# Substitutions in a minibinder against a Streptococcus NUDIX protein

The target, a NUDIX domain-containing protein from Streptococcus: MKQRNMTSIYLRYQNKILMLYREGSRVANHLWISSAGGHMENEELNDAQSCILRELEEELHLKVEDLVNFQMKYVTLRHTNDEIRVIYYFFAEVADLVEIVSNEGKLQWFSLEEINDLPMPIIAKKMLEHYIAVGQFDSQLYAGIMKNQDMTVSPLL

The starting binder, 86 residues long: SDSESRMKFLSKLVKVFSKINTDKEKEIISILNKLYKAIKSPKDEDDVIVDGAMKLLKIAEEMPDSKEVEEVLNVLHQLIDDVYAR

The predicted pose of the binder on its target:
């Protein structure tokens, strides 16, 4: 059985989340995704934090010192086609002194109310629904298990 | 590995759609053929794959509820998520 490990981060400013609409020949121009993220490299497989900080610097040119309240909030799992997909979801806040540009596409700030209407991959959609309703108000780490189109969310502690 | 995984999703879609009685059969077959070509292409055709999958998703969402339609919806969402995973 194969495992694919990815990290993802959503940047916050006040009541908004920074979303990416990817551009380029490989990307689909139909859906909004996280501010930054990517696959974990072999040396990062036990260190999701190093992975997302690397992706953040490469894609957005931000360092951990530019962030406030940087934390992992969700670890999601999906089993499909004899493969397990693991996504480590991080959240952090930025100060308004930083202008952010992505080398991966167009970035845009959305209010939490606007997120519900954005076209996005269903796993991220289900995670964000829980975050907006519950997870943003605590420091809890959650596990999310995808089955079909639904996510079961449980505290990891 | 991307092409292999995506071909597994396509094979499931073909199998389950073949069990569904619908007046949109020609449209579904046309989209499935486009998906096949895009998945097999040596070029990056991710936008074609997502566009085709989203069209099939819209068609399936309009169908009467059934076990087969629910399976199609699940596989389509998995294919879309596969394209956005990197």
């Amino acid at each position: 059985m194969k495992q694919r490990n990815m990290t993802s981060i959503y940047l916050r400013y006040q009541n908004k989340i920074l979303m990416l609409y990817r551009e380029g020949s490989r990307v689909a121009n139909h859906l909004w995704i996280s501010s930054a993220g990517g696959h974990m490299e072999n040396e990062e497989l036990n260190d999701a934090q190093s992975c997302i900080l690397r992706e953040l610097e490469e894609e957005l040119h931000l360092k951990v010192e530019d962030l406030v309240n940087f934390q992992m909030k969700y670890v999601t799992l999906r089993h499909t086609n004899d493969e397990i997909r693991v996504i480590y979801y991080f959240f952090a806040e930025v100060a308004d002194l930083v202008e952010i540009v992505s080398n991966e596409g167009k970035l845009q700030w959305f209010s939490l109310e606007e997120i519900n209407d954005l076209p996005m991959p269903i796993i991220a959609k289900k995670m964000l629904e829980h975050y907006i309703a519950v997870g943003q108000f605590d420091s809890q780490l959650y596990a999310g298990i995808m089955k079909n189109q639904d996510m079961t969310v449980s505290p990891l502690l | 590995s991307d092409s292999e995984s995506r071909m597994k999703f396509l094979s499931k879609l073909v199998k389950v759609f073949s069990k569904i009685n619908t007046d949109k059969e020609k449209e579904i077959i046309s989209i499935l053929n486009k998906l096949y070509k895009a998945i097999k292409s040596p070029k990056d055709e991710d936008d074609v794959i997502v566009d085709g999958a989203m069209k099939l998703l819209k068609i399936a969402e309009e169908m009467p509820d059934s076990k087969e339609v629910e399976e199609v919806l699940n596989v389509l969402h998995q294919l879309i998520d596969d394209v956005y995973a990197r």

The binder's fourth helix lies against target Arg78, Thr80, Arg85 and the hydrophobic Pro121 and Ile122. Its first helix meets target Asn81, and its third meets the loop around target His30. Below, residues belong to the binder unless assigned to the target.

Nothing was measured: all structures and effects on binding are computed. Each design is built on, and compared with, the best design so far.

## Phenylalanine in place of both Lys12 and Asn74

The modelled interaction gets much weaker. Lys12 had hydrogen-bonded to target Asn81, and Asn74 to target Asn148 and Gln149. Phenylalanine side chains cannot make these bonds, though the variant's placement is too uncertain to show new contacts.

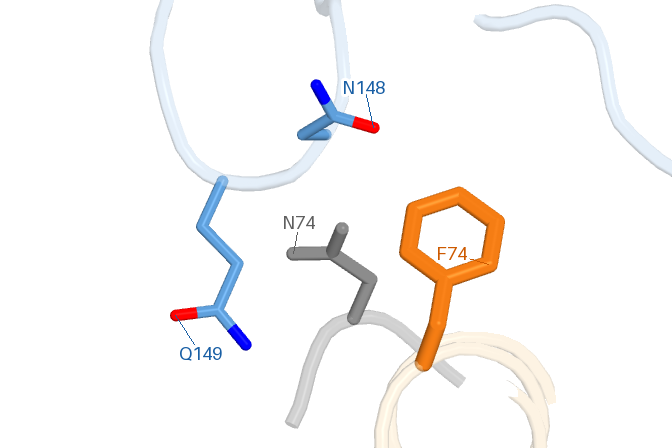
Phenylalanine (orange) in place of Asn74 (gray), near target Asn148 and Gln149 (blue). These views use one predicted model apiece and draw its polar contacts as dashes; the discussion ignores those that don't recur across predictions.

## Alanine in place of Gln78, asparagine in place of Asp81

This is expected to be a far weaker binder, with no reliable docking position. Alanine cannot keep Gln78's hydrogen bond to target Thr80, nor asparagine Asp81's salt bridge to target Arg78. Either loss could matter.

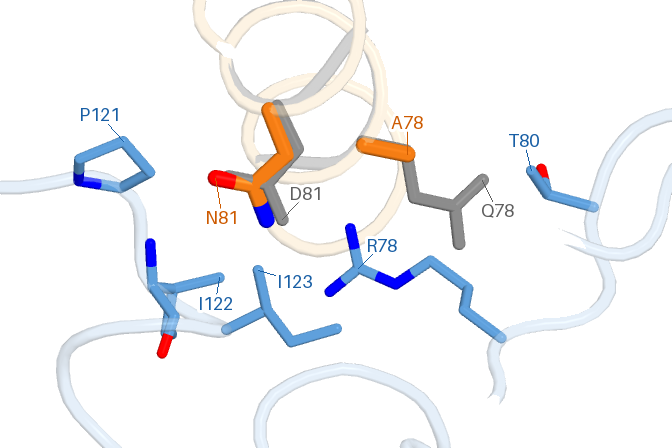
Ala78 and Asn81 near target Arg78 and Thr80, overlaid on the earlier pose.

## Glutamine in place of Asp51, isoleucine in place of Ala85

Predicted binding hardly changes. Gln51 rests against target His30 as aspartate did. Near the binder's end, Ile85 keeps alanine's contact with target Met6 and adds target Ile87, without evident benefit.

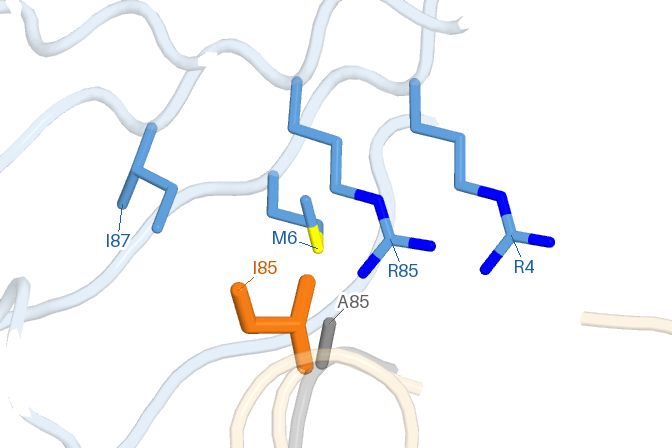
Isoleucine in place of Ala85, near target Met6 and Ile87.

## Asparagine in place of Ser5, isoleucine in place of Ala85

Again the modelled interaction holds steady. Asn5 hydrogen-bonds to target Asn81, as serine's backbone did, and Ile85 touches target Met6, so the partners stay the same.

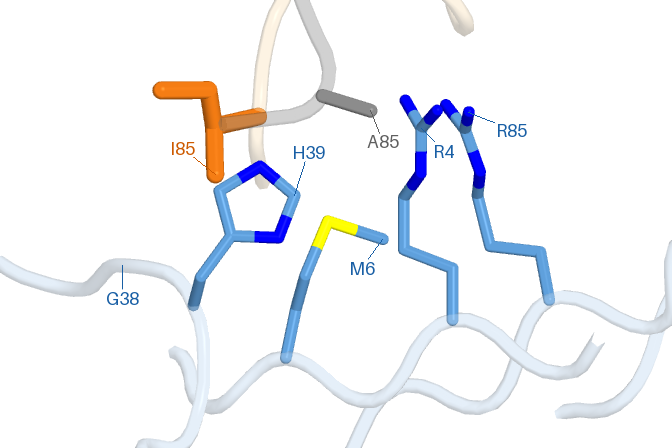
Isoleucine in place of Ala85, near target Arg4 and Met6.

## Methionine in place of Glu45, glutamate in place of Ala85

The modelled interaction gets much stronger, and both substitutions are kept. Loop position 45 makes no lasting contact before or after. Glu85 still touches target Met6 but adds salt bridges to target Arg78 and Arg85. Charge pairing is a plausible, though not isolated, cause.

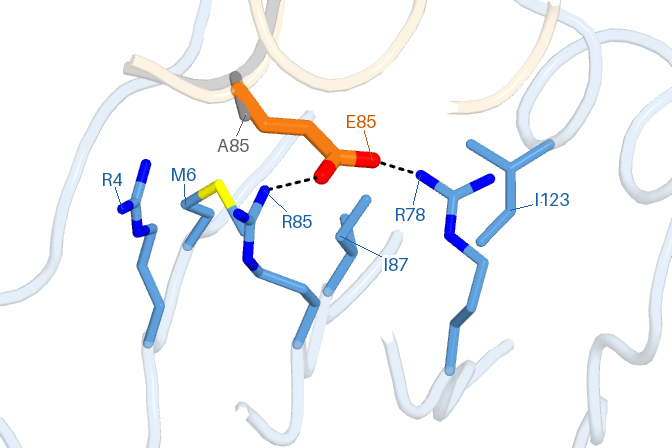
Glutamate in place of Ala85, near target Arg78 and Arg85.

## Serine in place of Asp47, leucine in place of Glu85

A much weaker binder is expected. Leu85 trades both salt bridges for contact with target Pro121. In the third helix, Ser47 loses hydrogen bonds to target Asn29 and His30, meeting target Arg26 and Ala28 instead. Both polar losses may contribute.

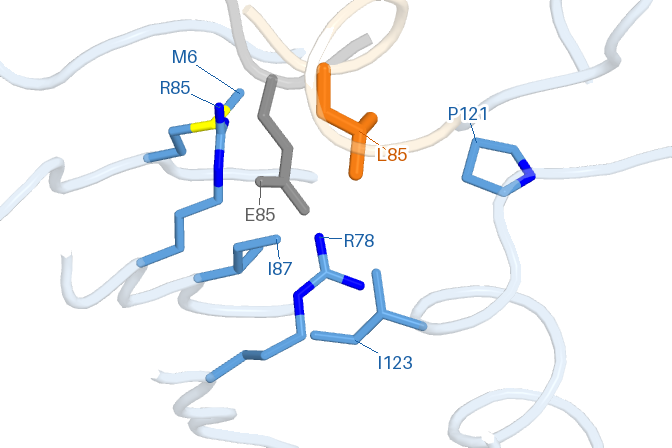
Leucine in place of Glu85, near target Arg78, Arg85 and Pro121.

## Phenylalanine in place of Lys8, glutamate in place of Asp51

The modelled interaction weakens. Phe8 lies against target Asn81 as lysine did, but neighbouring Phe9 loses that contact, and Glu51 leaves target His30. The larger side chains may fit these polar edges less well.

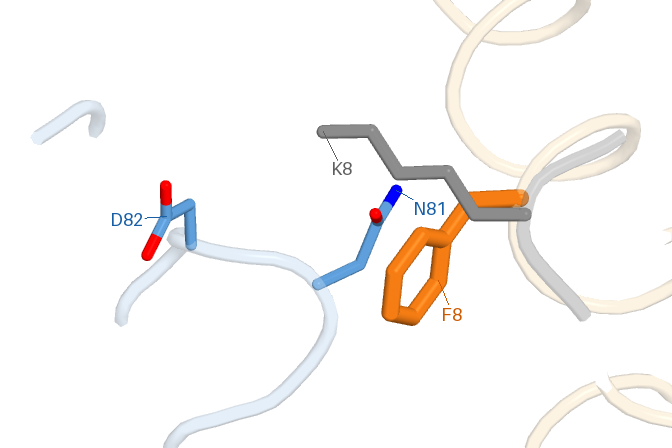
Phenylalanine in place of Lys8, near target Asn81 and Asp82.

## Arginine in place of Leu73, isoleucine in place of Arg86

This design is expected to be a weaker binder. Position 73 only grazes target Gln149 either way. The terminal residue abandons its backbone hydrogen bond to target His39 for target Arg78, Arg85, Ile87 and Pro121. Meanwhile Asp81 loses target Pro121 and Ile122, suggesting a disturbed helix end.

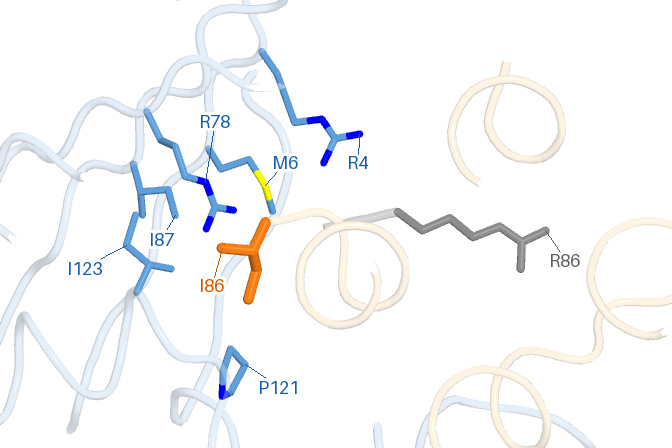
Isoleucine in place of Arg86, near target Ile87 and Pro121, with the old binder overlaid on the new pose.

## Alanine in place of Val72, glutamate in place of Gln78

The modelled interaction gets stronger, making this the best design so far. Position 72 has no persistent target contact. Gln78 had come to merely brush target Thr80, whereas Glu78 hydrogen-bonds to it. A carboxylate probably suits this hydroxyl in arginine-rich surroundings.

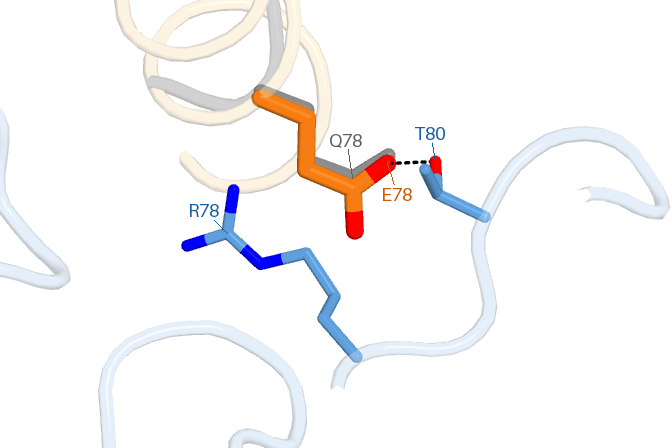
Glutamate in place of Gln78, near target Arg78 and Thr80.

## Glutamine in place of Glu78, methionine in place of Glu85

Predicted binding weakens sharply. Gln78 retains the bond to target Thr80, while Met85 lies against target Arg4, Met6 and His39 without glutamate's salt bridge to target Arg85. Removing two negative charges beside arginines may be the cost.

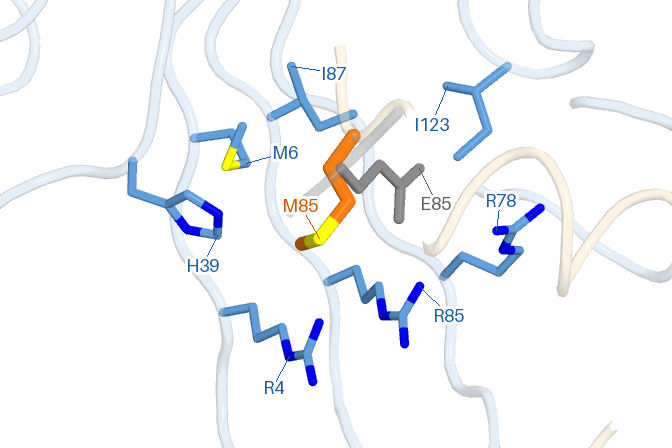
Methionine in place of Glu85, near target Arg4, Met6, His39 and Arg85.

## Glutamine in place of Lys8, glycine in place of Glu85

A stronger binder is expected, and both substitutions carry forward. Gln8 keeps the contact with target Asn81. Gly85 gives up the salt bridge and scarcely touches the target, so that charge is not essential.

Asp47 now pairs with target Arg26, and Arg86 reaches target Ser34, Gly37 and Glu59. Glycine's flexibility may let the terminus settle there, though Gln8's share is unknown.

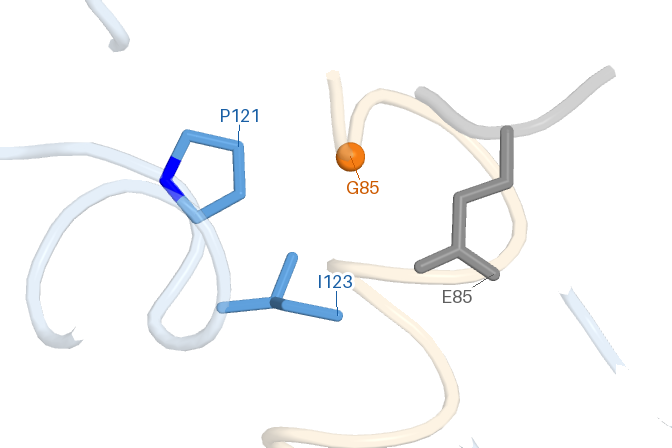
Glycine in place of Glu85, near target Pro121 and Ile123, with the old binder overlaid on the new pose.

## Arginine in place of Asp2, threonine in place of Val48

The modelled interaction stays about level. Arg2 turns a salt bridge with target Arg4 into a meeting of like charges, and Thr48 loses valine's contact with target Arg26. Asp47 switches to target Arg22, which may compensate.

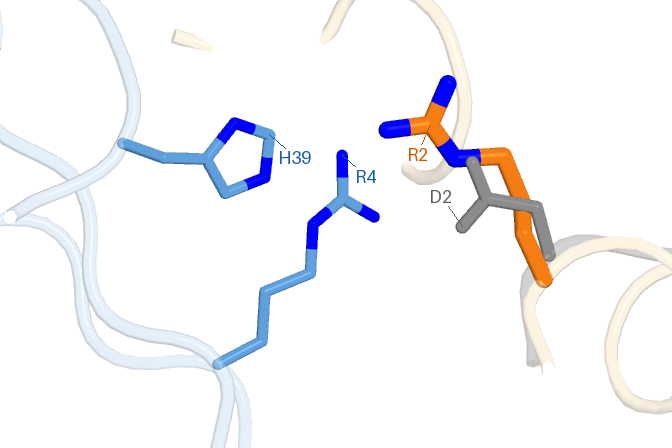
Arginine in place of Asp2, near target Arg4 and His39.

## Lysine in place of Glu78, isoleucine in place of Arg86

The modelled interaction becomes far weaker, and the binder shifts. Lys78 loses the bond to target Thr80 and brings positive charge near target Arg78. Ile86 moves to target Ile87, Pro121 and Ile123, forfeiting arginine's hydrogen bonds to target Ser34 and Gly37 and its salt bridge to target Glu59.

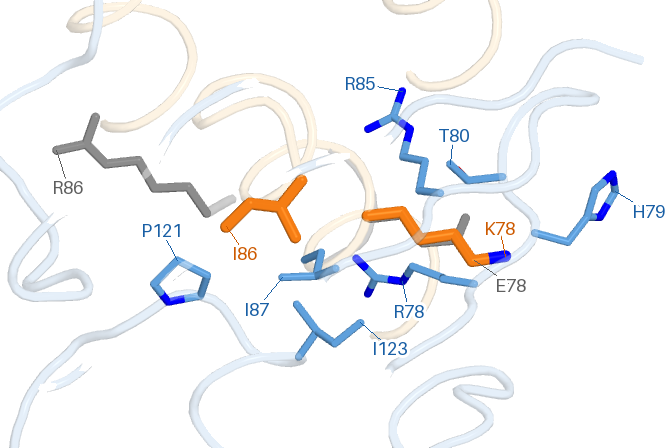
Lys78 and Ile86 near target Thr80, Ile87 and Pro121, with the old binder overlaid on the new pose.

## Glutamate in place of Met45, tryptophan in place of Arg86

This is expected to be a much weaker binder. Met45 had come to rest against target Arg26, which glutamate only skims. Trp86 exchanges arginine's polar network for target Met6, Ile87, Pro121 and Ile123, and this hydrophobic contact apparently cannot offset the losses.

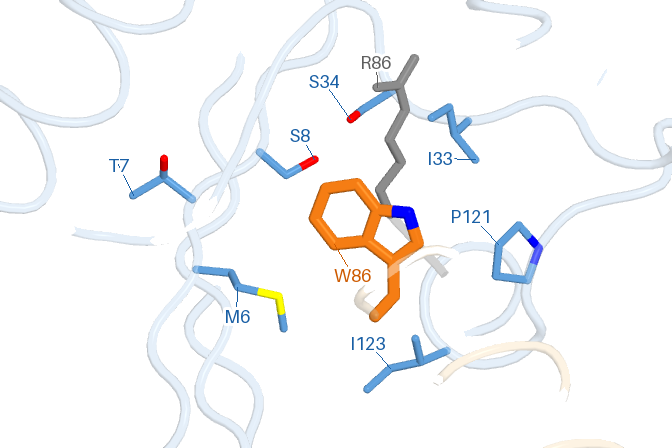
Tryptophan in place of Arg86, near target Met6, Pro121 and Ile123, with the old binder overlaid on the new pose.

## Serine in place of Asp82, tyrosine in place of Arg86

Predicted binding is essentially unchanged. Tyr86 also leaves arginine's site for target Ile87, Pro121 and Ile123. Ser82 hydrogen-bonds to target Arg85 instead of forming a salt bridge, and removes a negative charge near target Glu83. That relief might offset losing Arg86, but the contacts cannot settle it.

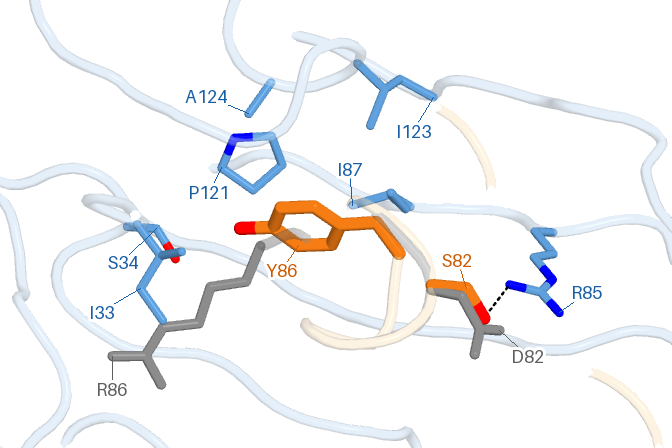
Ser82 and Tyr86 near target Arg85, Ile87 and Pro121, with the old binder overlaid on the new pose.

## Methionine in place of Asp51, histidine in place of Arg86

The modelled interaction gets substantially weaker. Position 51 moves from target Val27 to target Ala28. His86 stays in arginine's site, bonding to target Tyr10 and Ser34, but lacks the salt bridge to target Glu59, probably being too short and largely uncharged.

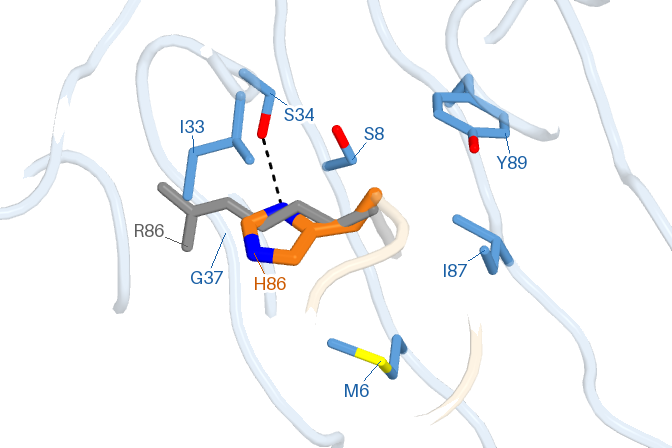
Histidine in place of Arg86, near target Ile33, Ser34 and Gly37.

## Tryptophan in place of Asp2, aspartate in place of Glu4

Little changes in predicted binding. Trp2 lies against target Arg4 instead of forming a salt bridge, and position 4 stays out of steady contact. The start of the first helix seems tolerant.

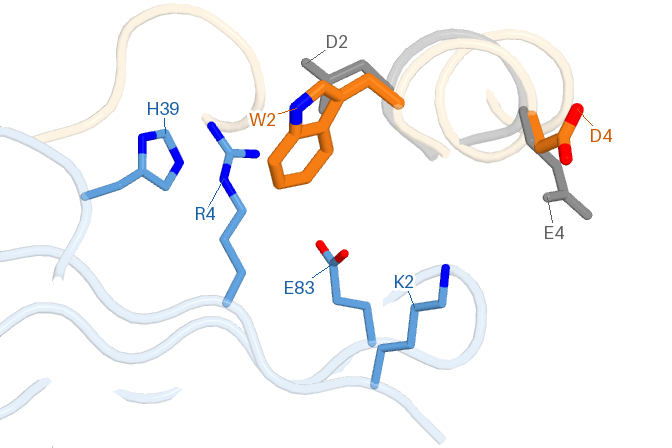
Trp2 and Asp4 near target Lys2 and Arg4.

## Leucine in place of Asp47, valine in place of Gly85

A weaker binder is expected. Leu47 touches the target loop from Arg22 to Ser25, but loses aspartate's backbone-directed hydrogen bonds and its salt bridge to target Arg26. Val85 gains contact with target Met6, Ile87 and Ile123, yet may stiffen the terminus.

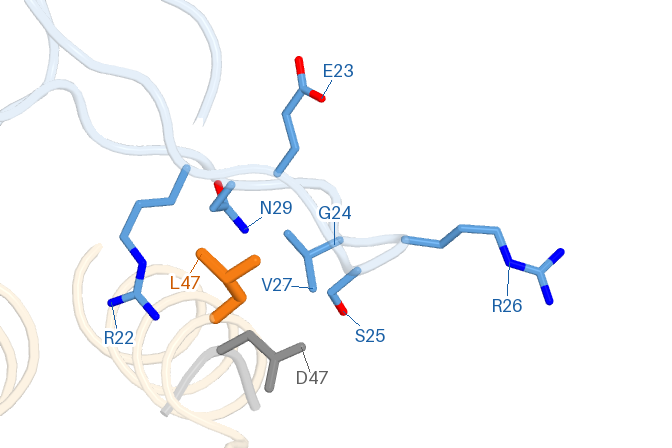
Leucine in place of Asp47, beside target Arg22 through Val27.

## What this target wants from a binder

The best design overall carries Gln8, Met45, Ala72, Glu78 and Gly85. It is expected to be a much stronger binder than the start, and its interface is modelled with confidence.

Its sequence: SDSESRMQFLSKLVKVFSKINTDKEKEIISILNKLYKAIKSPKDMDDVIVDGAMKLLKIAEEMPDSKEVEEALNVLHELIDDVYGR

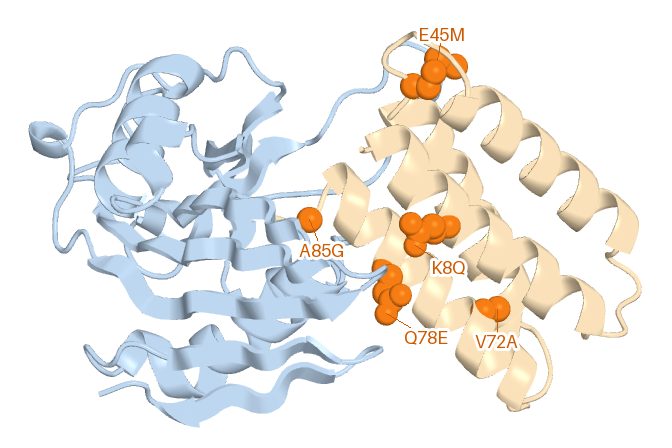
The final complex, with the target pale blue, the binder pale orange and substituted side chains as orange spheres.

Because substitutions came in pairs, individual preferences remain inferences. The predictions favor acidic side chains at three positions: Asp47 for target Arg26 and its loop, Glu78 for target Thr80, and Asp81 for target Arg78. They also favor keeping hydrogen bonding from Lys12 to target Asn81 and from Asn74 to target Asn148 and Gln149. Met45, Val50, Met54, Ile80 and Tyr84 supply packing around these polar contacts.

At the terminus, the predictions favor flexible Gly85 followed by long, positive Arg86 reaching target Glu59. Glutamate also served at position 85, and tyrosine at 86 was tolerated alongside Ser82. Position 2 appears permissive. The predictions argue against positive charge at 78, larger hydrophobic side chains at 85, and, in most designs, trading the polar contacts of Asp47 or Arg86 for hydrophobic ones.